# Reading a nanobody interface on an M23 peptidase domain

A tryptophan, flanked in sequence by lysines, is the most distinctive residue of this site on a peptidase M23 domain-containing protein from Pseudomonadota. The structures and binding outcomes described here all come from prediction rather than measurement.

Target: MALAPAVPDGAFASLRGQMRAPVSGKIAARFGAKRGQAKWKGMFIQAAEGADVRAVAGGRVVFANWMRGFGNLVIVDHGSQYLSIYGNNHALLKHAGDAVKAGDTIASAGSTGGNEESGLYFELRHLGRAFDPASWIKF

Starting nanobody: EVQLVESGGGLVQPGRSLTLSCAASGFLFFLYRVGWYRQAPGKQRELVAAIEDGTTNYADSVKGRFTISRDNAKNSIYLQMNSLRPEDTALYYCAAISPGFGLKTYWGQGTQVTVSS

This is the structural model for those sequences.
């Protein structure tokens, strides 16, 4: 099964308030902000094109390809039904199935998601539900 | 891309129950907002029920009788329809709205529900 957990239960949850930002940059759009008739399910971090995008926690890459609405997209499964989602990338440096550690470079920031600004679209999910990454990241 | 296939429709008597299912294709199904819509002859398509991040929303006409659920492990969406009435007769569509920057609604082909004596 390509979705088997790579880390023990509870390891991701312990990162609350301690998580490093996945890219150096400024938050330009926050979770829950209005976006036309919808709301952001993640955040947009403005960063230079080519900036290193790093995994926020250990896990396994379960998707690494272009996707309409996201551009070049990486998804990492951290176990215990936690996922991290990295969109808008210029380049992807990992493939589905790859194991990663916290801080590993997995992509470079870009503008491939239809956003004219260079940066990273970053989203966290637990049990299929998106939640606000800002309360998890230590600035 | 998402493909949606509905099933479970049929002819039933008033007061009976049906369960509609929608099979979705794609590993990334969990990213989509999903719902059920219906269209009776001569009427516009209307929302019946939606589920987004565990929050459900129902049309007033079905509250208390219909329940939407989703199973991300099975890439499936369900509509439990209890206490069916003749006015529930319609073609029922499963719908999914893509995530990200370009919002797009994907529709199934529909499954007919007919409530009649």
């Amino acid at each position: 099964m390509a979705l088997a957990p790579a880390v023990p239960d509870g390891a991701f949850a312990s990162l609350r308030g301690q998580m490093r930002a996945p890219v150096s940059g400024k938050i330009a759009a926050r979770f829950g902000a209005k976006r036309g008739q919808a709301k952001w399910k993640g955040m947009f971090i403005q960063a230079a094109e080519g900036a290193d995008v790093r995994a926020v926690a250990g896990g396994r890459v379960v998707f690494a390809n272009w996707m309409r609405g996201f551009g070049n997209l990486v998804i990492v499964d951290h176990g215990s039904q936690y996922l991290s989602i990295y969109g808008n990338n210029h380049a992807l440096l990992k493939h589905a199935g790859d194991a990663v550690k916290a801080g590993d470079t997995i992509a470079s920031a870009g503008s491939t998601g239809g956003n004219e600004e260079s940066g990273l679209y970053f989203e966290l999910r637990h049990l299929g539900r998106a939640f606000d990454p800002a309360s998890w990241i230590k600035f | 891309e998402v493909q949606l296939v509905e099933s479970g429709g049929g002819l039933v008597q008033p007061g009976r129950s049906l369960t509609l299912s929608c099979a979705a294709s794609g590993f990334l199904f969990f990213l989509y907002r999903v719902g059920w819509y219906r269209q009776a002859p001569g009427k516009q398509r209307e929302l019946v029920a939606a589920i987004e991040d565990g929050t459900t929303n129902y049309a007033d006409s079905v509250k208390g009788r219909f329940t939407i659920s989703r199973d991300n492990a099975k890439n499936s969406i369900y509509l439990q329809m209890n206490s069916l009435r003749p006015e529930d007769t319609a073609l029922y569509y499963c719908a999914a709205i893509s995530p990200g920057f370009g919002l797009k609604t994907y529709w199934g082909q529909g499954t007919q529900v007919t409530v009649s004596s």

Numbering runs sequentially along each chain, without an antibody scheme. Residues are the nanobody's unless marked as the target's.

## CDR1 and the hydrophobic patch

With F30Q/Y32I/R33L, predicted engagement falls below that of the start, our initial working design. F30 had rested on target L83 and R125, and Y32 on target M67, while R33 only grazed the surface. The variant has no reliable pose, so lost aromatic packing is only a plausible cause.

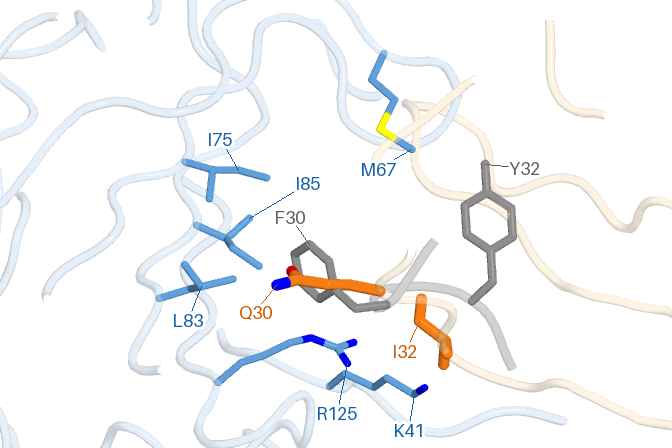
F30Q and Y32I laid onto the earlier pose near target M67, L83 and R125, with old side chains gray, new ones orange and target residues blue. Each close-up shows one of several predicted models, with close polar atoms joined by dashes; the description keeps to bonds found in a majority of the models.

F30Y/Y32Q/L103V weakens predicted binding. Position 30 stays aromatic, but position 32 loses the ring that covered target M67, and the peripheral L103 shortens. The model again cannot place the nanobody with confidence.

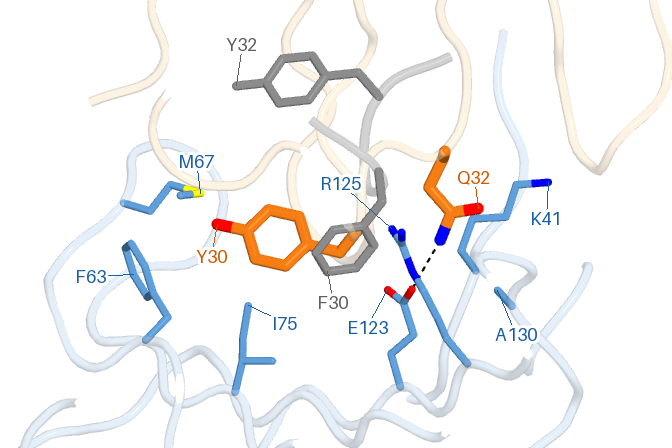
F30Y and Y32Q near target F63, M67 and R125.

## The loops around target K41

The P99N form is predicted to perform far better and becomes the working design. Proline lay against target F70, whereas asparagine meets target A38. Y32 now takes up target F70 and hydrogen-bonds to the backbone of target R68, a residue V2 also reaches, while L31 leaves target R125. Removing proline's constraint may let the loops settle differently.

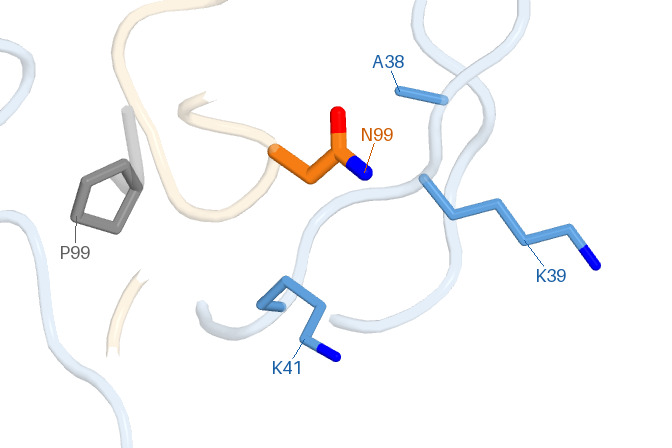
P99N near target A38, K39 and K41, with the old binder laid onto the new pose.

The D53N variant is expected to lose affinity. The amide gains a hydrogen bond to the backbone of target A130 but gives up aspartate's salt bridges with target K41 and R125. In this background, the charge seems worth more.

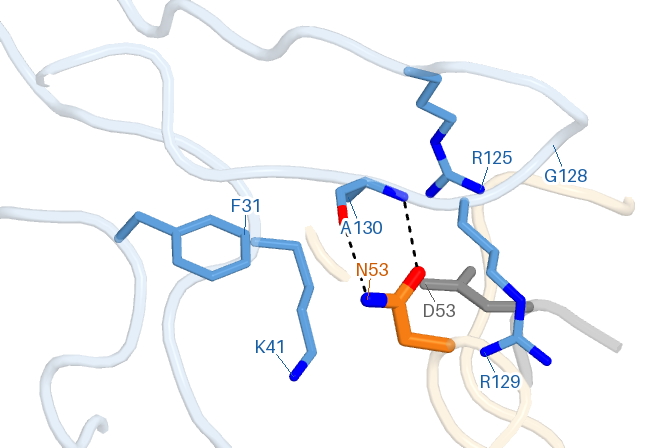
D53N among target K41, R125, R129 and A130.

For L28F/Y32L/D53R, computed binding strength shrinks sharply, and no dependable pose emerges. Arginine puts a positive charge where aspartate paired with basic residues. Enlarging L28 against target F63 and M67, or removing Y32's hydrogen bond, could also hurt.

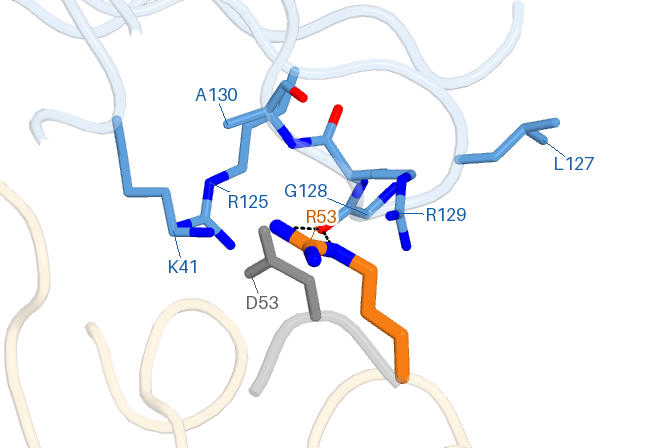
D53R near target K41, R125 and R129.

## The nonpolar contacts of CDR1 and CDR3

With F30Q alone, modelled engagement is greatly reduced. The ring had lain on target L83 and R125; glutamine merely brushes the latter, the backbone hydrogen bond to it disappears, and Y32 slips off target M67. This spot appears to need a large nonpolar face.

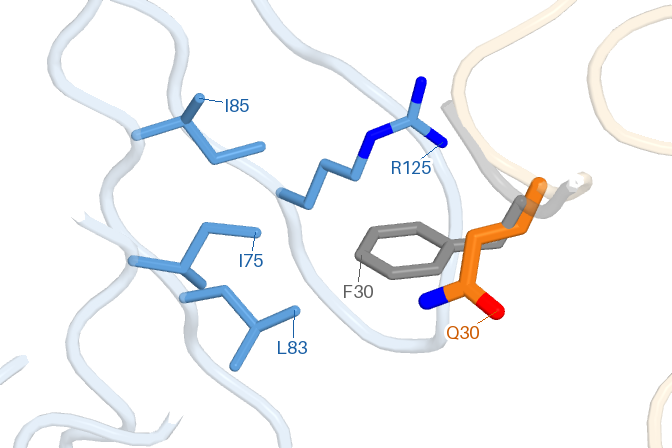
F30Q beside target I75, L83, I85 and R125.

Y32R/F101Y/G102H greatly weakens predicted binding and leaves the pose uncertain. F101 had filled a pocket including target W40, F44, F70 and Y121, while G102 paired backbones with target G69. Extra bulk may crowd this region, though Y32's ring is lost at the same time.

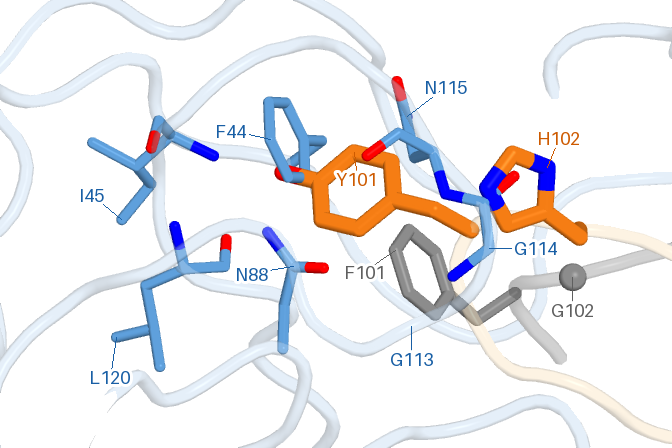
F101Y and G102H laid onto the earlier pose near target F44, N88 and N115.

The L28D form performs far worse than the working design in the prediction, with no trustworthy placement. Leucine had covered target F63 and M67, where a carboxylate would probably shed water without finding a polar partner.

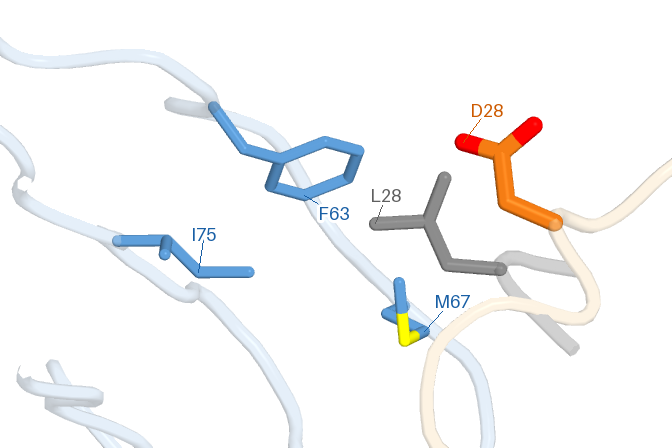
L28D beside target F63, M67 and I75.

## The CDR3 tip and the CDR2 edge

The D53N/F101V/G102T variant is expected to gain considerable affinity and is carried forward. Valine lets go of target W40, F44 and N115, keeps target F70, N88, G113 and Y121, and adds a backbone hydrogen bond with target G69. Threonine retains its own bond there and reaches target G114 and N115.

N99 gains hydrogen bonds to target R35 and the backbone of target K39, and L31's backbone bonds to target K41, although positions 52 and 53 lose their salt bridges. Since D53N alone was unfavorable, a better-seated tip is the likely explanation, but no single change can take the credit.

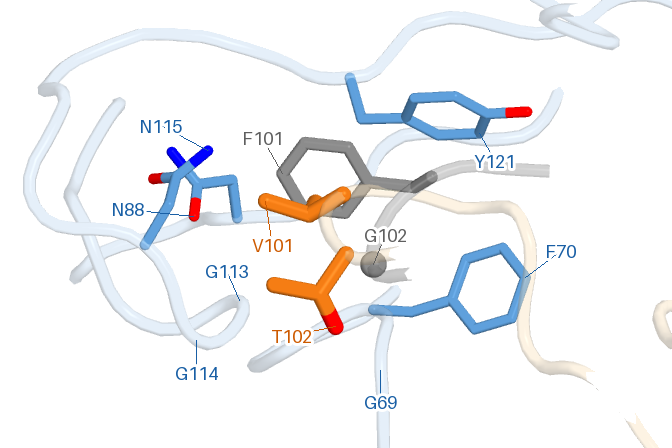
F101V and G102T among target G69, F70, G114, N115 and Y121.

For G100D/V101F/T102G, predicted binding strength drops steeply. Phenylalanine regains target W40 and F44, and aspartate leans on target G69, but the tip's backbone bonds to that glycine vanish, as do N99's hydrogen bonds. Aromatic contact apparently does not make up for this network.

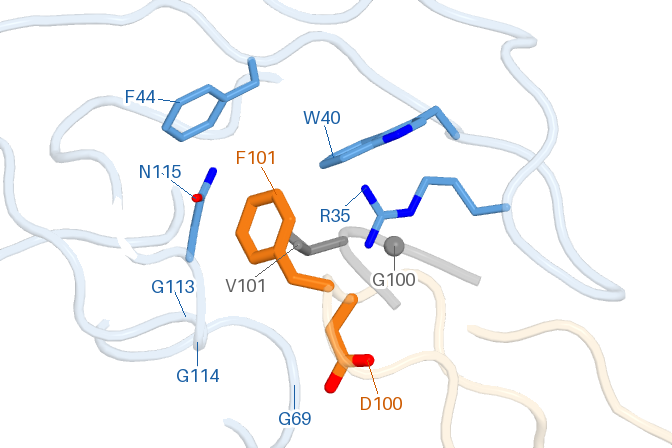
V101F and G100D near target R35, W40, F44 and G69, with the old binder laid onto the new pose.

With F27Y/N53Y/G100S, computed engagement is much reduced. Y27 reaches target F63, Y53 spreads over target G128 to A130, and S100 bonds to the backbone of target G69. Meanwhile F30's packing on target R125 goes, along with contacts from L31 and E52 to target K41. These losses may outweigh the gains.

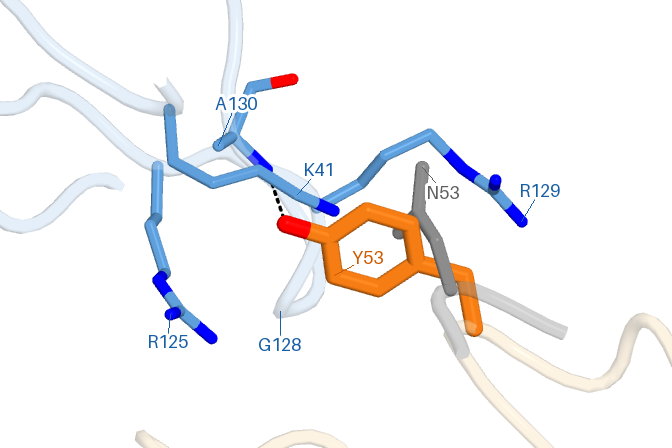
N53Y near target G128, R129 and A130, with the old binder laid onto the new pose.

L31F/N53S/L103V weakens modelled binding. F31 reaches across target M67, I75, L83, I85 and R125 but abandons target F70 and K41, and F30 comes off target L83, suggesting that the rings compete. Serine also loses target A130, and valine target A38.

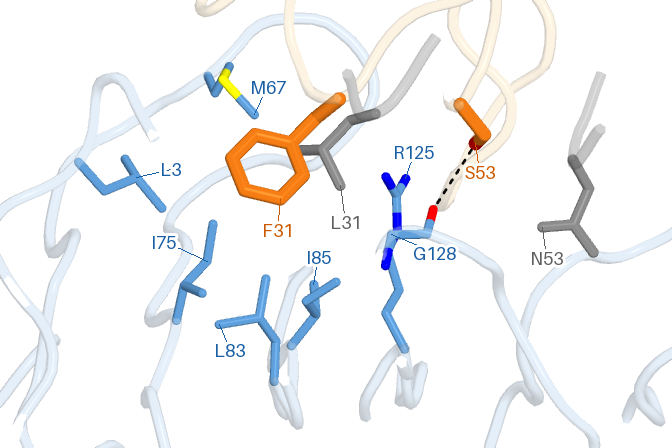
L31F and N53S near target M67, L83, R125 and G128.

The N53D/V101L/T102S form is predicted to perform worse than the working design. Aspartate recovers its salt bridges and leucine reaches target W40 and F44, yet serine lacks threonine's packing on target G114 and N115, and L31 loses its bond to target K41. The beta-branched pair may simply fit the tip better.

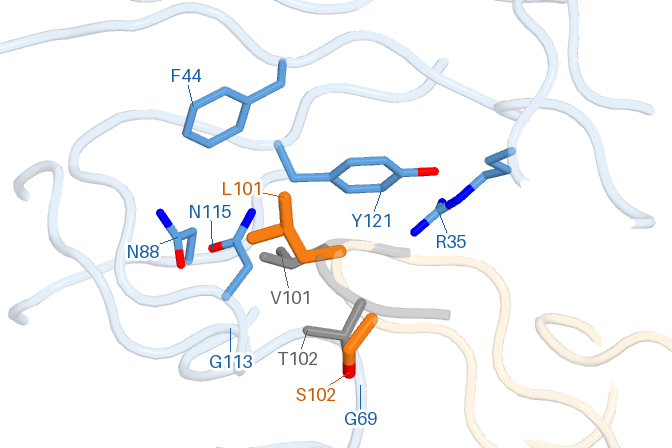
V101L and T102S among target F44, G69, N115 and Y121.

## The basic rim and the turn beside target R35

The R33D/T55E/T56I variant is expected to gain affinity and becomes the working design. Arginine had hovered near target K41; aspartate forms a salt bridge with it. E55 only skims target R129, and I56 makes no lasting contact. Nearby, N53 shifts its packing from target R129 to target K41, and target R125 trades F30's packing for a bond to L31's backbone. The charge reversal is the most plausible contributor, though it is not tested alone.

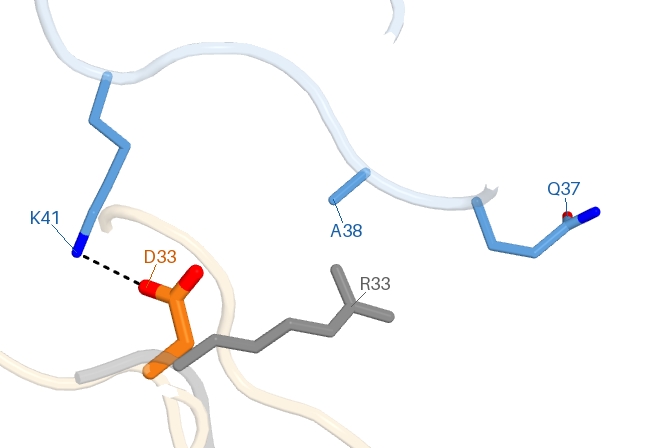
R33D beside target Q37, A38 and K41.

For G100Y, predicted binding strength shrinks. Tyrosine adds hydrogen bonds to target K41 and R125 and lies against target F70 and Y121. However, the backbone bonds from L31 to target K41 and from T102 to target G69 break, suggesting that the ring unseats its surroundings.

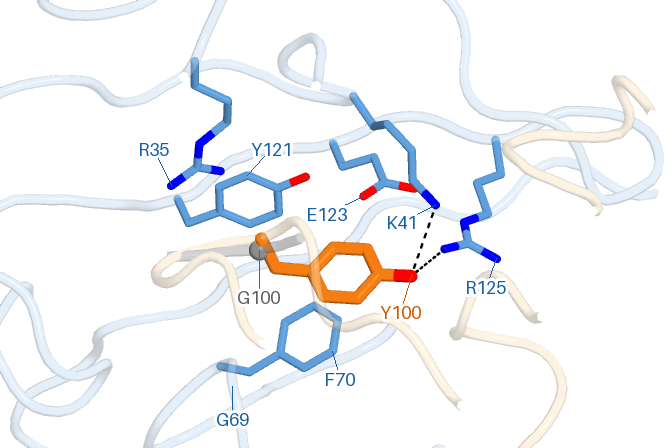
G100Y among target K41, F70, Y121 and R125.

With N53D/G100S/V101L, modelled engagement is greatly reduced. Aspartate now makes only glancing contact, perhaps because D33 already occupies target K41. Serine adds target G69 and F70, and leucine reaches target W40 and F44, but Y32 loses its hold on target M67 and R68.

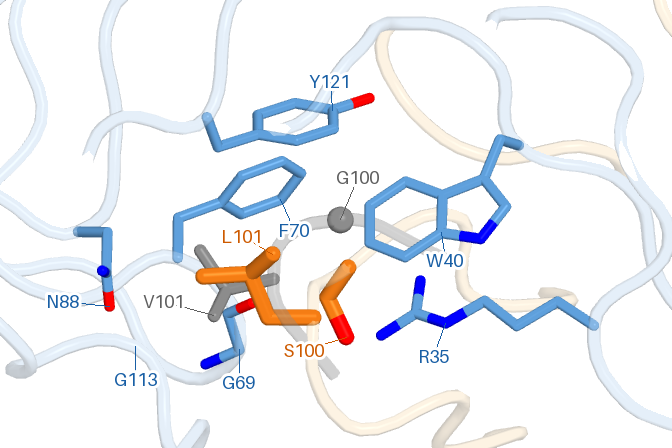
V101L and G100S near target R35, W40, G69 and F70.

G54W/S98F/G100D strongly weakens predicted binding. The new rings find surface, W54 on target G128 and R129 and F98 on target R68 and G69, and D100 also meets that glycine. Yet Y32 loses target M67, N99 its bond to target R35, and V101 target N88, as though the added bulk displaces established contacts.

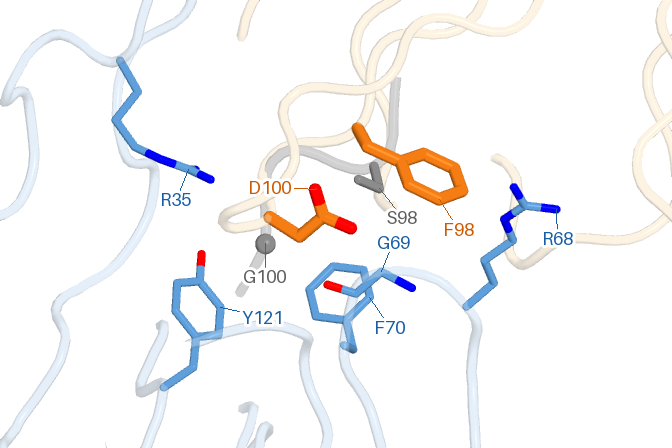
G100D and S98F near target R35, R68, G69 and F70.

The G54Q/G100D/V101H form is computed to perform far worse. Glutamine bonds to the backbone of target L127, and aspartate to that of target F70. Histidine sits against target W40 and N115, giving up valine's packing and its bond with target G69, while CDR1 loosens from target K41 and M67. The tip probably seats poorly.

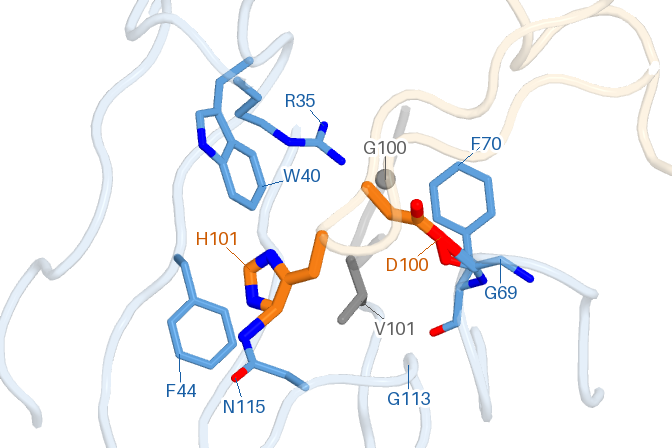
V101H and G100D near target R35, W40, G69 and N115.

## The whole interface

The best design of the series carries R33D/D53N/T55E/T56I/P99N/F101V/G102T. It has a confidently modelled interface and is predicted to bind far better than the start.

Final nanobody: EVQLVESGGGLVQPGRSLTLSCAASGFLFFLYDVGWYRQAPGKQRELVAAIENGEINYADSVKGRFTISRDNAKNSIYLQMNSLRPEDTALYYCAAISNGVTLKTYWGQGTQVTVSS

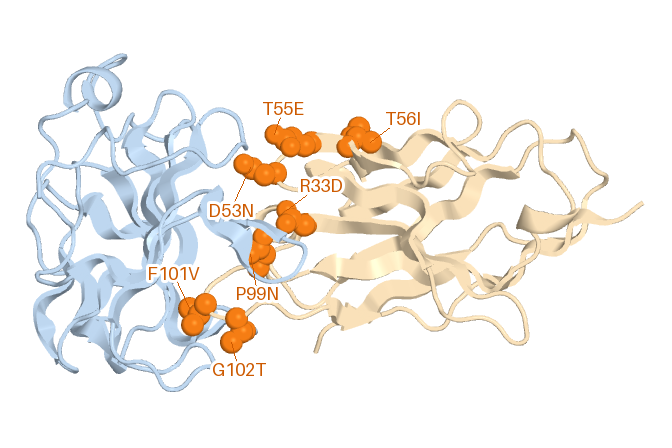
The final complex, with the target pale blue, the binder pale orange and side chains that differ from the start as orange spheres.

In CDR1, the predictions favor nonpolar cover: L28 on target F63 and M67, F30 on target L83, and L31 and Y32 around target F70. An acid at 28 or an amide at 30 is very costly. They also favor an acidic partner for target K41, supplied by D53 early in the series and by D33 in the final design, where N53 bonds to the backbone of target A130.

In CDR3, they favor a compact turn hydrogen-bonded to target R35 and G69: asparagine rather than proline at 99, glycine at 100, and valine with threonine at 101 and 102, a pair judged only in combination. They argue against a side chain at 100 and against bulk that gains new surface at the expense of those backbone bonds or CDR1's packing.